# Sequence changes in a minibinder against a DUF5615 protein

The target is a bacterial DUF5615 domain-containing protein.

Target sequence: MRILADENMKRESVNELRAADHNVHWAYEIYRGTPDTNLLEIATADARLFITYDNDYGELVRRYGMPAPYGVILFRIHDDVPRDAEIKFIVGSVDIRNDWPPGVWTIQIRHSV

Starting binder sequence: MTVEELKKYEKSIDGDLFEVVITADPEIDSKAELEKLYEILKSRDPNVVGVAIEEDGKIPKLFVVIKN

Modelled complex:
Amino acid sequence: MRILADENMKRESVNELRAADHNVHWAYEIYRGTPDTNLLEIATADARLFITYDNDYGELVRRYGMPAPYGVILFRIHDDVPRDAEIKFIVGSVDIRNDWPPGVWTIQIRHSV
Amino acid sequence: MTVEELKKYEKSIDGDLFEVVITADPEIDSKAELEKLYEILKSRDPNVVGVAIEEDGKIPKLFVVIKN
Repeated sequence: MRILADENMKRESVNELRAADHNVHWAYEIYRGTPDTNLLEIATADARLFITYDNDYGELVRRYGMPAPYGVILFRIHDDVPRDAEIKFIVGSVDIRNDWPPGVWTIQIRHSV
Repeated sequence: MTVEELKKYEKSIDGDLFEVVITADPEIDSKAELEKLYEILKSRDPNVVGVAIEEDGKIPKLFVVIKN
């Protein structure tokens, strides 16, 4: 699947997504200093699912009406989730389907207590 | 299975478990999209222990319990 990852995504997550044969562009590598609005426009122009931890992208789509025709996944990872589980969770979430609908998807994980 | 039944089942299981909550964009048919995810996760992911949809509070949520 074609993915644009926000600059704040972890390198290990980008590496594991690429190992799972996803075509990942990572903003840290390619688009450093690019405003949030431009990254969403790039994702749309390049037909990419956009993945991020940053709630601001959710607001750009929901409140400010920016298009997200290939989807945005907003991850919320509770601080009790270890790094290795986080990486598996991100890859597993992306892999649920290959045709994410338009708009913002919120996917959150916490340790079961 | 209901969310309440899933949470009870989760407590009965030994192991390192994680709770995932998924919501879809309200501008689309979010219940229908979550039902698609429900069927995929129920049938295709061996690490998924249980899955349930909750519509309480008018925004549908998909609850998933996974093991690490």

All structures and outcomes described here are computed predictions, and none has been measured in an experiment.

## E19D

E19D is predicted to leave binding about the same. Position 19 lies in the binder's first strand, and either acid makes a backbone hydrogen bond to target R110. The shorter aspartate keeps the charge and also touches target S112. The starting design remains the parent sequence, on which the next variant is built.

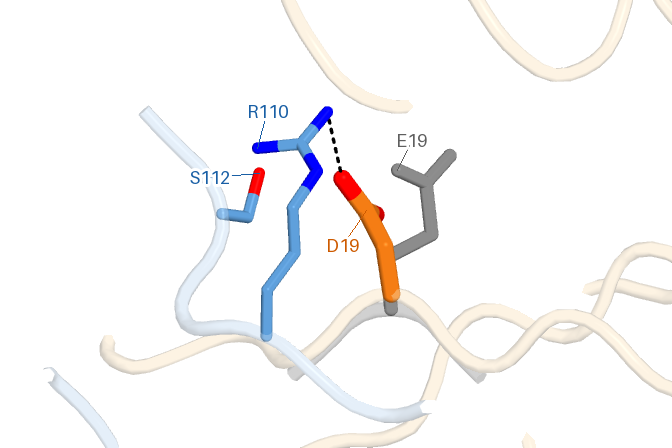
E19D beside target R110 and S112, with the old side chain in gray, the new one in orange and target residues in blue. Here and below, any dashes link polar atoms that lie close in one sampled model; the discussion ignores those that don't recur across predictions.

## V21I and A24M

Together, V21I and A24M have little predicted effect on binding. Both lie in the first strand. Binder I21 keeps the backbone hydrogen bond to target Q108 but loses valine's packing against it, while M24 meets target W105 just as alanine does. The pair is not kept.

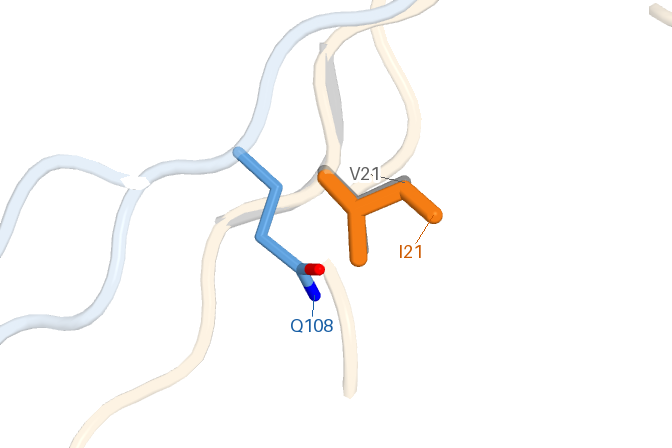
V21I beside target Q108.

## V21I

V21I alone is predicted to bind more tightly. Here the isoleucine retains both the backbone bond and the packing with target Q108, and it reaches target R110 as well. Its extra carbon may cover more of the target's strand, although the preceding variant suggests that the benefit depends on context. This becomes the parent sequence.

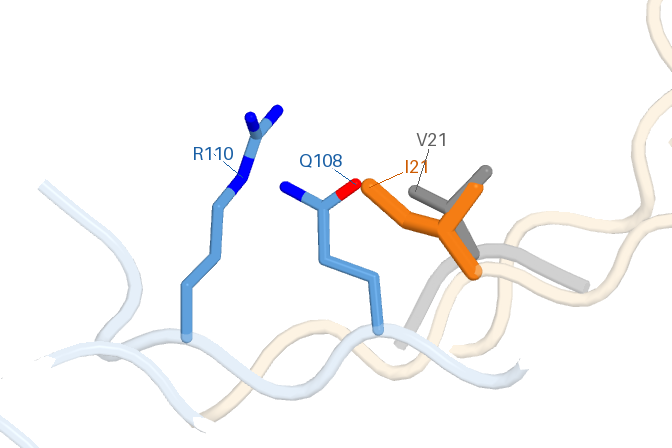
V21I with target Q108 and R110.

## N47E

With N47E, predicted binding is essentially unchanged. The asparagine, in a binder loop, only grazes target K88, whereas glutamate forms a salt bridge with it. Charge pairs often gain little because both partners must shed water, which may apply here. The parent sequence keeps N47.

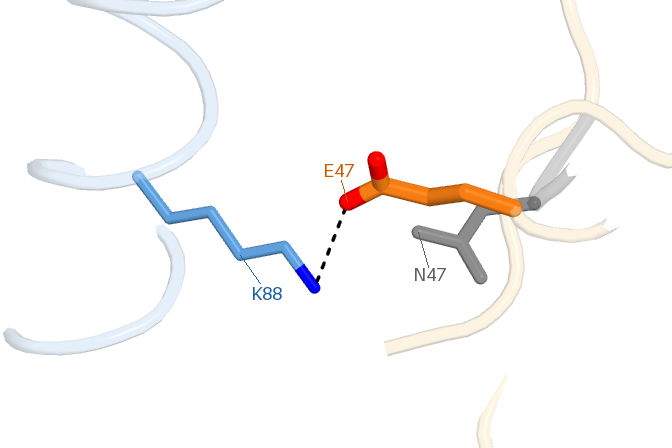
N47E beside target K88.

## E10A and A52V

The variant with E10A and A52V is predicted to bind much more tightly. In the binder's first helix, alanine gives up the hydrogen bond and packing that E10 makes with target S112. Position 52, in the second strand, has no lasting contact with the target before or after.

The binder shifts on the target, and its first strand engages target S112 further, through packing from L17 and a hydrogen bond from E19. Binder E19 also loses a salt bridge to target R110. The new seating may explain the gain, but neither change can be credited separately. Both are carried forward.

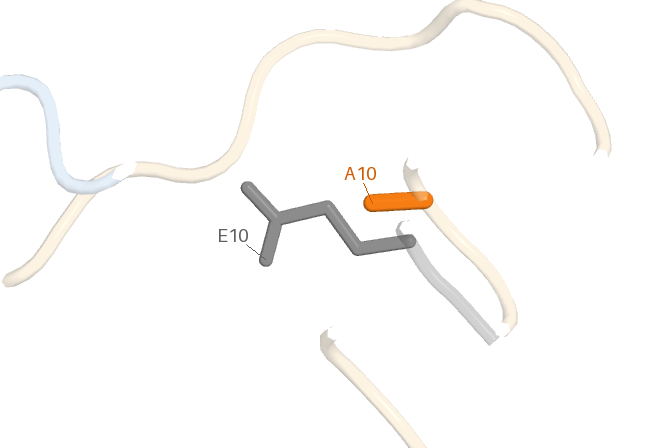
E10A, with the old binder laid onto the new pose and no target residue near enough to draw.

## E19I

E19I is predicted to impair binding severely. The backbone bond to target R110 survives, but the side chain no longer lies against that arginine or hydrogen-bonds to target S112. A branched hydrocarbon seems a poor match for these polar neighbors, and the parent sequence keeps E19.

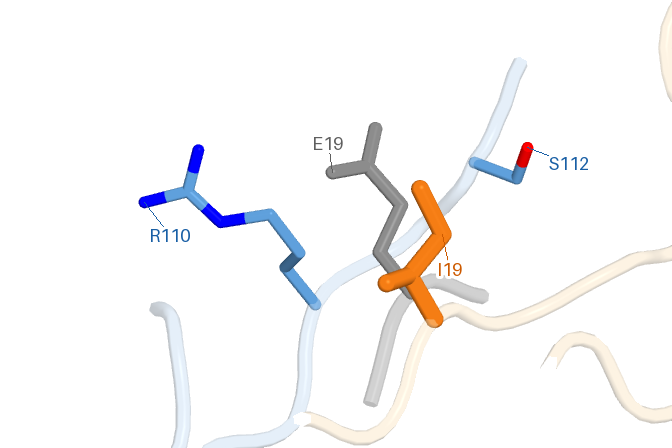
E19I with target R110 and S112.

## E19Q and I21V

Combining E19Q with I21V makes little difference to predicted binding. The backbone bonds to target R110 and Q108 persist, and glutamine still rests against R110, though it loses the contacts with target S112. This suggests that polarity at binder position 19 matters more than charge or that particular hydrogen bond. The return to valine shows no evident cost in this pairing. Neither change is adopted.

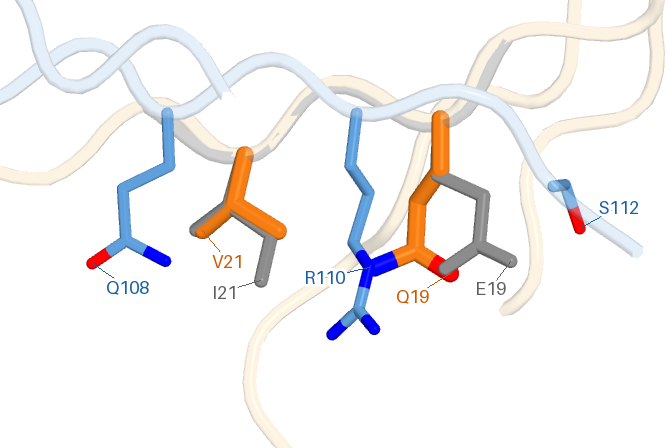
E19Q and I21V with target Q108, R110 and S112.

## N47E with A10 and V52 in place

On the current parent sequence, N47E is predicted to improve binding. Neither loop residue holds a contact with the target this time. Elsewhere, binder E19 regains its salt bridge to target R110, while binder D16 loses a hydrogen bond to target H111. The contacts offer no direct explanation, but one change can evidently fare differently in two backgrounds. E47 joins the parent sequence.

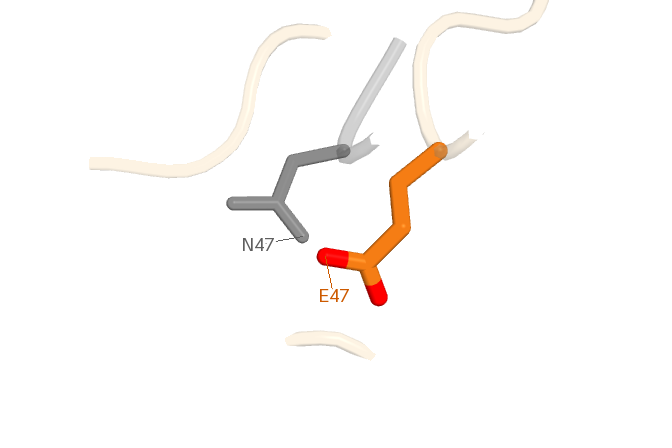
N47E, with no target residue close enough to be shown.

## L17Q and V20L

The L17Q and V20L variant is predicted to bind far more weakly. In the first strand, Q17 keeps the backbone bond to target S112 but loses leucine's packing there. Binder L20 still touches target I109, while trading target F89 for I107. Either the polar residue at 17 or the added bulk at 20 could be responsible, and both are dropped.

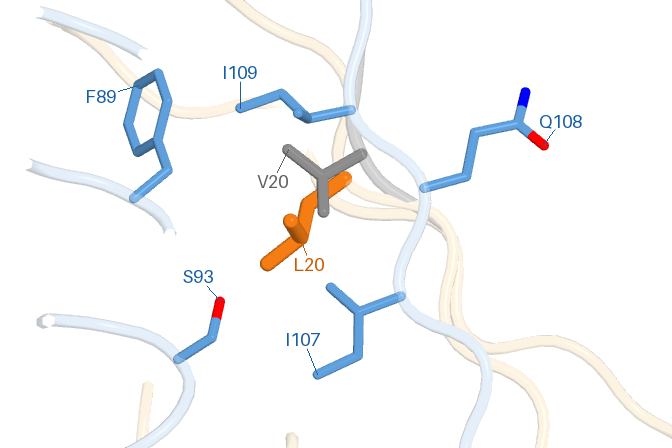
V20L among target F89, S93, I107, Q108 and I109.

## F18L and E33A

Predicted binding holds steady with F18L and E33A. Leucine in the first strand keeps contact with target V81, F89 and H111, and exchanges P82 and A85 for I109, so it appears to serve this largely hydrophobic patch adequately. In the second helix, binder A33 still touches target W105 but cannot form the salt bridge to target R97, which seems dispensable in this pairing. The parent sequence stays as it is.

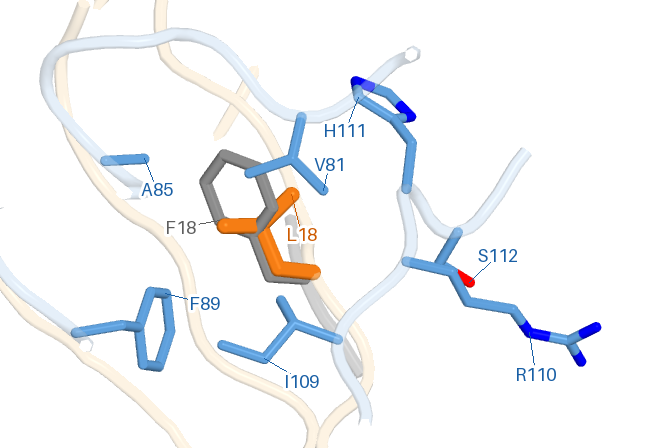
F18L with nearby target residues, including V81, A85, F89, I109 and H111.

## I40V

I40V is predicted to be neutral for binding. From the second helix, valine meets target D95 and I96 as isoleucine does, and also touches G92. A slightly smaller hydrophobic residue apparently suffices, but I40 is retained.

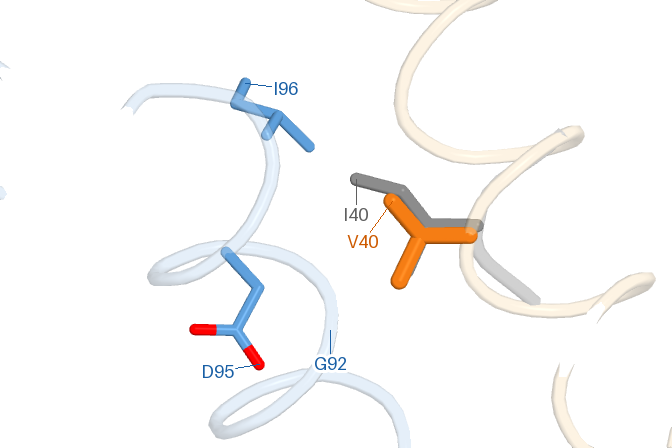
I40V with target G92, D95 and I96.

## F18T and F63Q

F18T with F63Q is predicted to impair binding greatly. Binder F18 spans target V81, P82, A85, F89 and H111, whereas threonine reaches only I109, and the binder shifts position. In the third strand, F63Q removes a marginal contact with target S112.

Since leucine is tolerated at 18, the loss of hydrophobic bulk there is a plausible cause, though F63Q could also disturb the binder's own fold. Both changes are discarded.

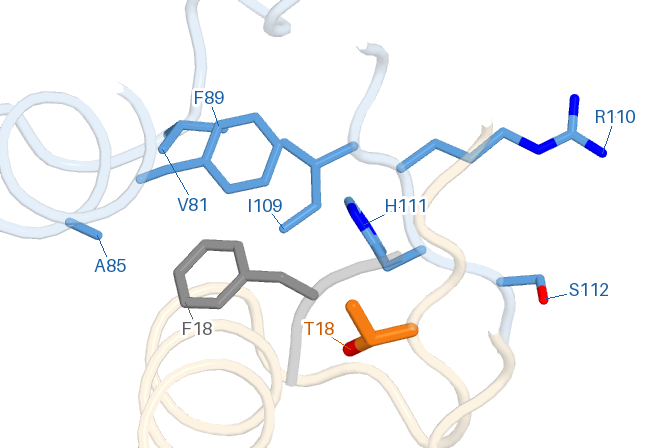
F18T with nearby target residues, including V81, A85, F89, I109 and H111.

## K36R

K36R leaves predicted binding about where it is. Either long side chain extends from the second helix to lie against target I96, placing a positive charge near target R97. The interface chemistry is much the same, and lysine stays.

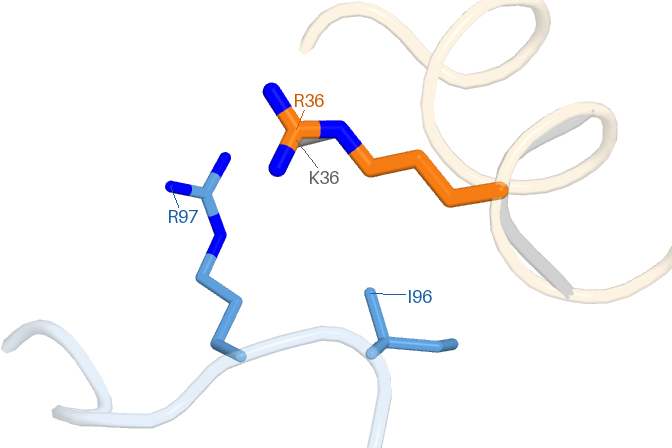
K36R beside target I96 and R97.

## K36N

The K36N variant is predicted to bind much more weakly. Asparagine removes the like charge near target R97, but it also loses touch with target I96. The long aliphatic stem shared by lysine and arginine probably contributes more than the repulsion costs. The change is not kept.

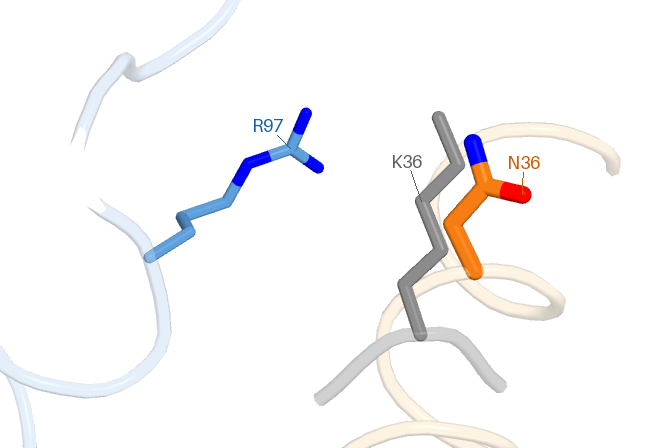
K36N near target R97, with the old binder laid onto the new pose.

## L17V and E19I

Together, L17V and E19I are predicted to impair binding sharply. Valine preserves leucine's contacts with target S112. Isoleucine keeps the backbone bond to target R110 but forfeits the salt bridge and packing there, along with the hydrogen bond to S112. Given its earlier effect alone, E19I is the likelier cause. The parent sequence is unchanged.

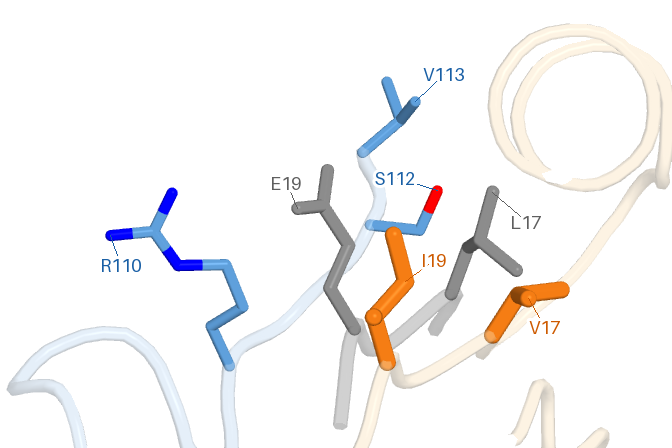
L17V and E19I with target R110, S112 and V113.

## L17V

By itself, L17V has no appreciable effect on predicted binding. The smaller hydrophobic residue maintains both the backbone bond and the packing with target S112, which supports attributing the preceding loss to E19I. The parent sequence keeps L17.

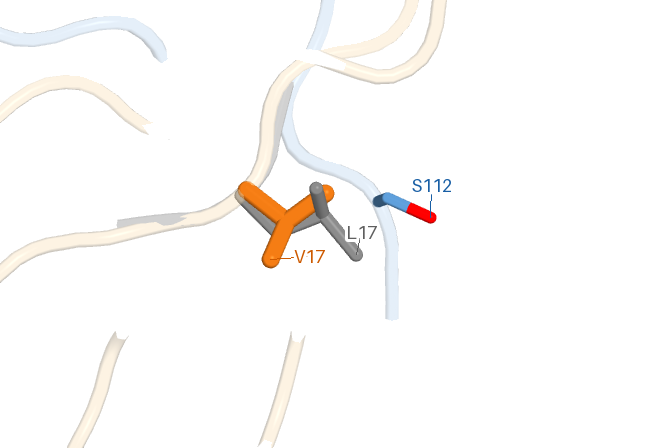
L17V beside target S112.

## L17P

With L17P, the binder is predicted to bind far more weakly. A backbone bond to target S112 remains, but the packing against it disappears. The neighbors are affected too: binder D16 no longer rests against target H111, nor binder F18 against target F89. Proline restricts the backbone and lacks an amide hydrogen, so it may distort this end of the strand. It is not adopted.

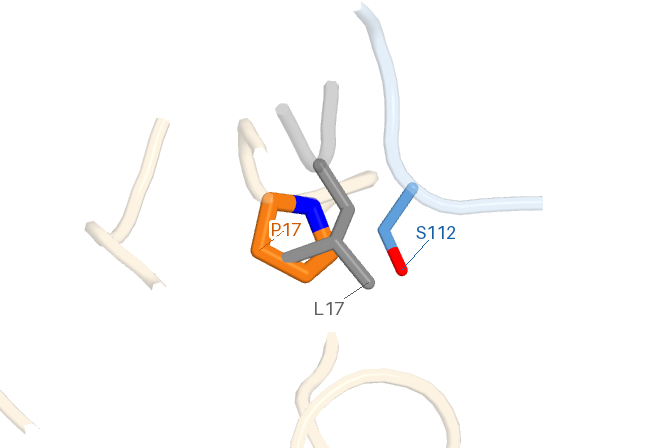
L17P beside target S112.

## The final design

The best design carries E10A, V21I, N47E and A52V. It is predicted to bind much more tightly than the starting binder, and its interface is modelled with confidence.

Final sequence: MTVEELKKYAKSIDGDLFEVIITADPEIDSKAELEKLYEILKSRDPEVVGVVIEEDGKIPKLFVVIKN

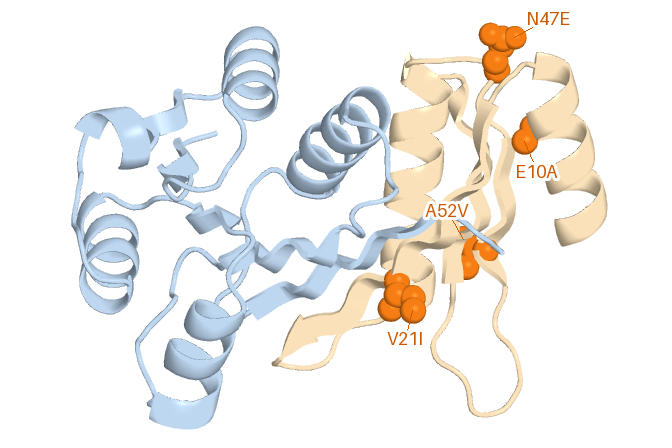
The final complex, with the target in pale blue, the binder in pale orange and side chains that differ from the start as orange spheres.

## What this target wants from a binder

The predictions favor a binder strand that pairs with the target's backbone, through hydrogen bonds from binder positions 17, 19, 21, 23 and 25 to target S112, R110, Q108, T106 and V104, respectively. Along it, they favor leucine or valine at 17, a sizeable hydrophobic residue at 18 and a polar one at 19. Isoleucine at 21 helps in one background. Binder V20, I22 and A24 supply nonpolar contacts across target F89, I109, I107 and W105.

The binder's second helix covers the area around target I96, where the predictions favor a long side chain at 36 and accept isoleucine or valine at 40. Away from direct contact, they favor A10 and V52 as a pair, and E47 once that pair is present.

The changes to avoid, by these predictions, are proline at 17, isoleucine at 19 and asparagine at 36, along with the combinations of L17Q with V20L and F18T with F63Q.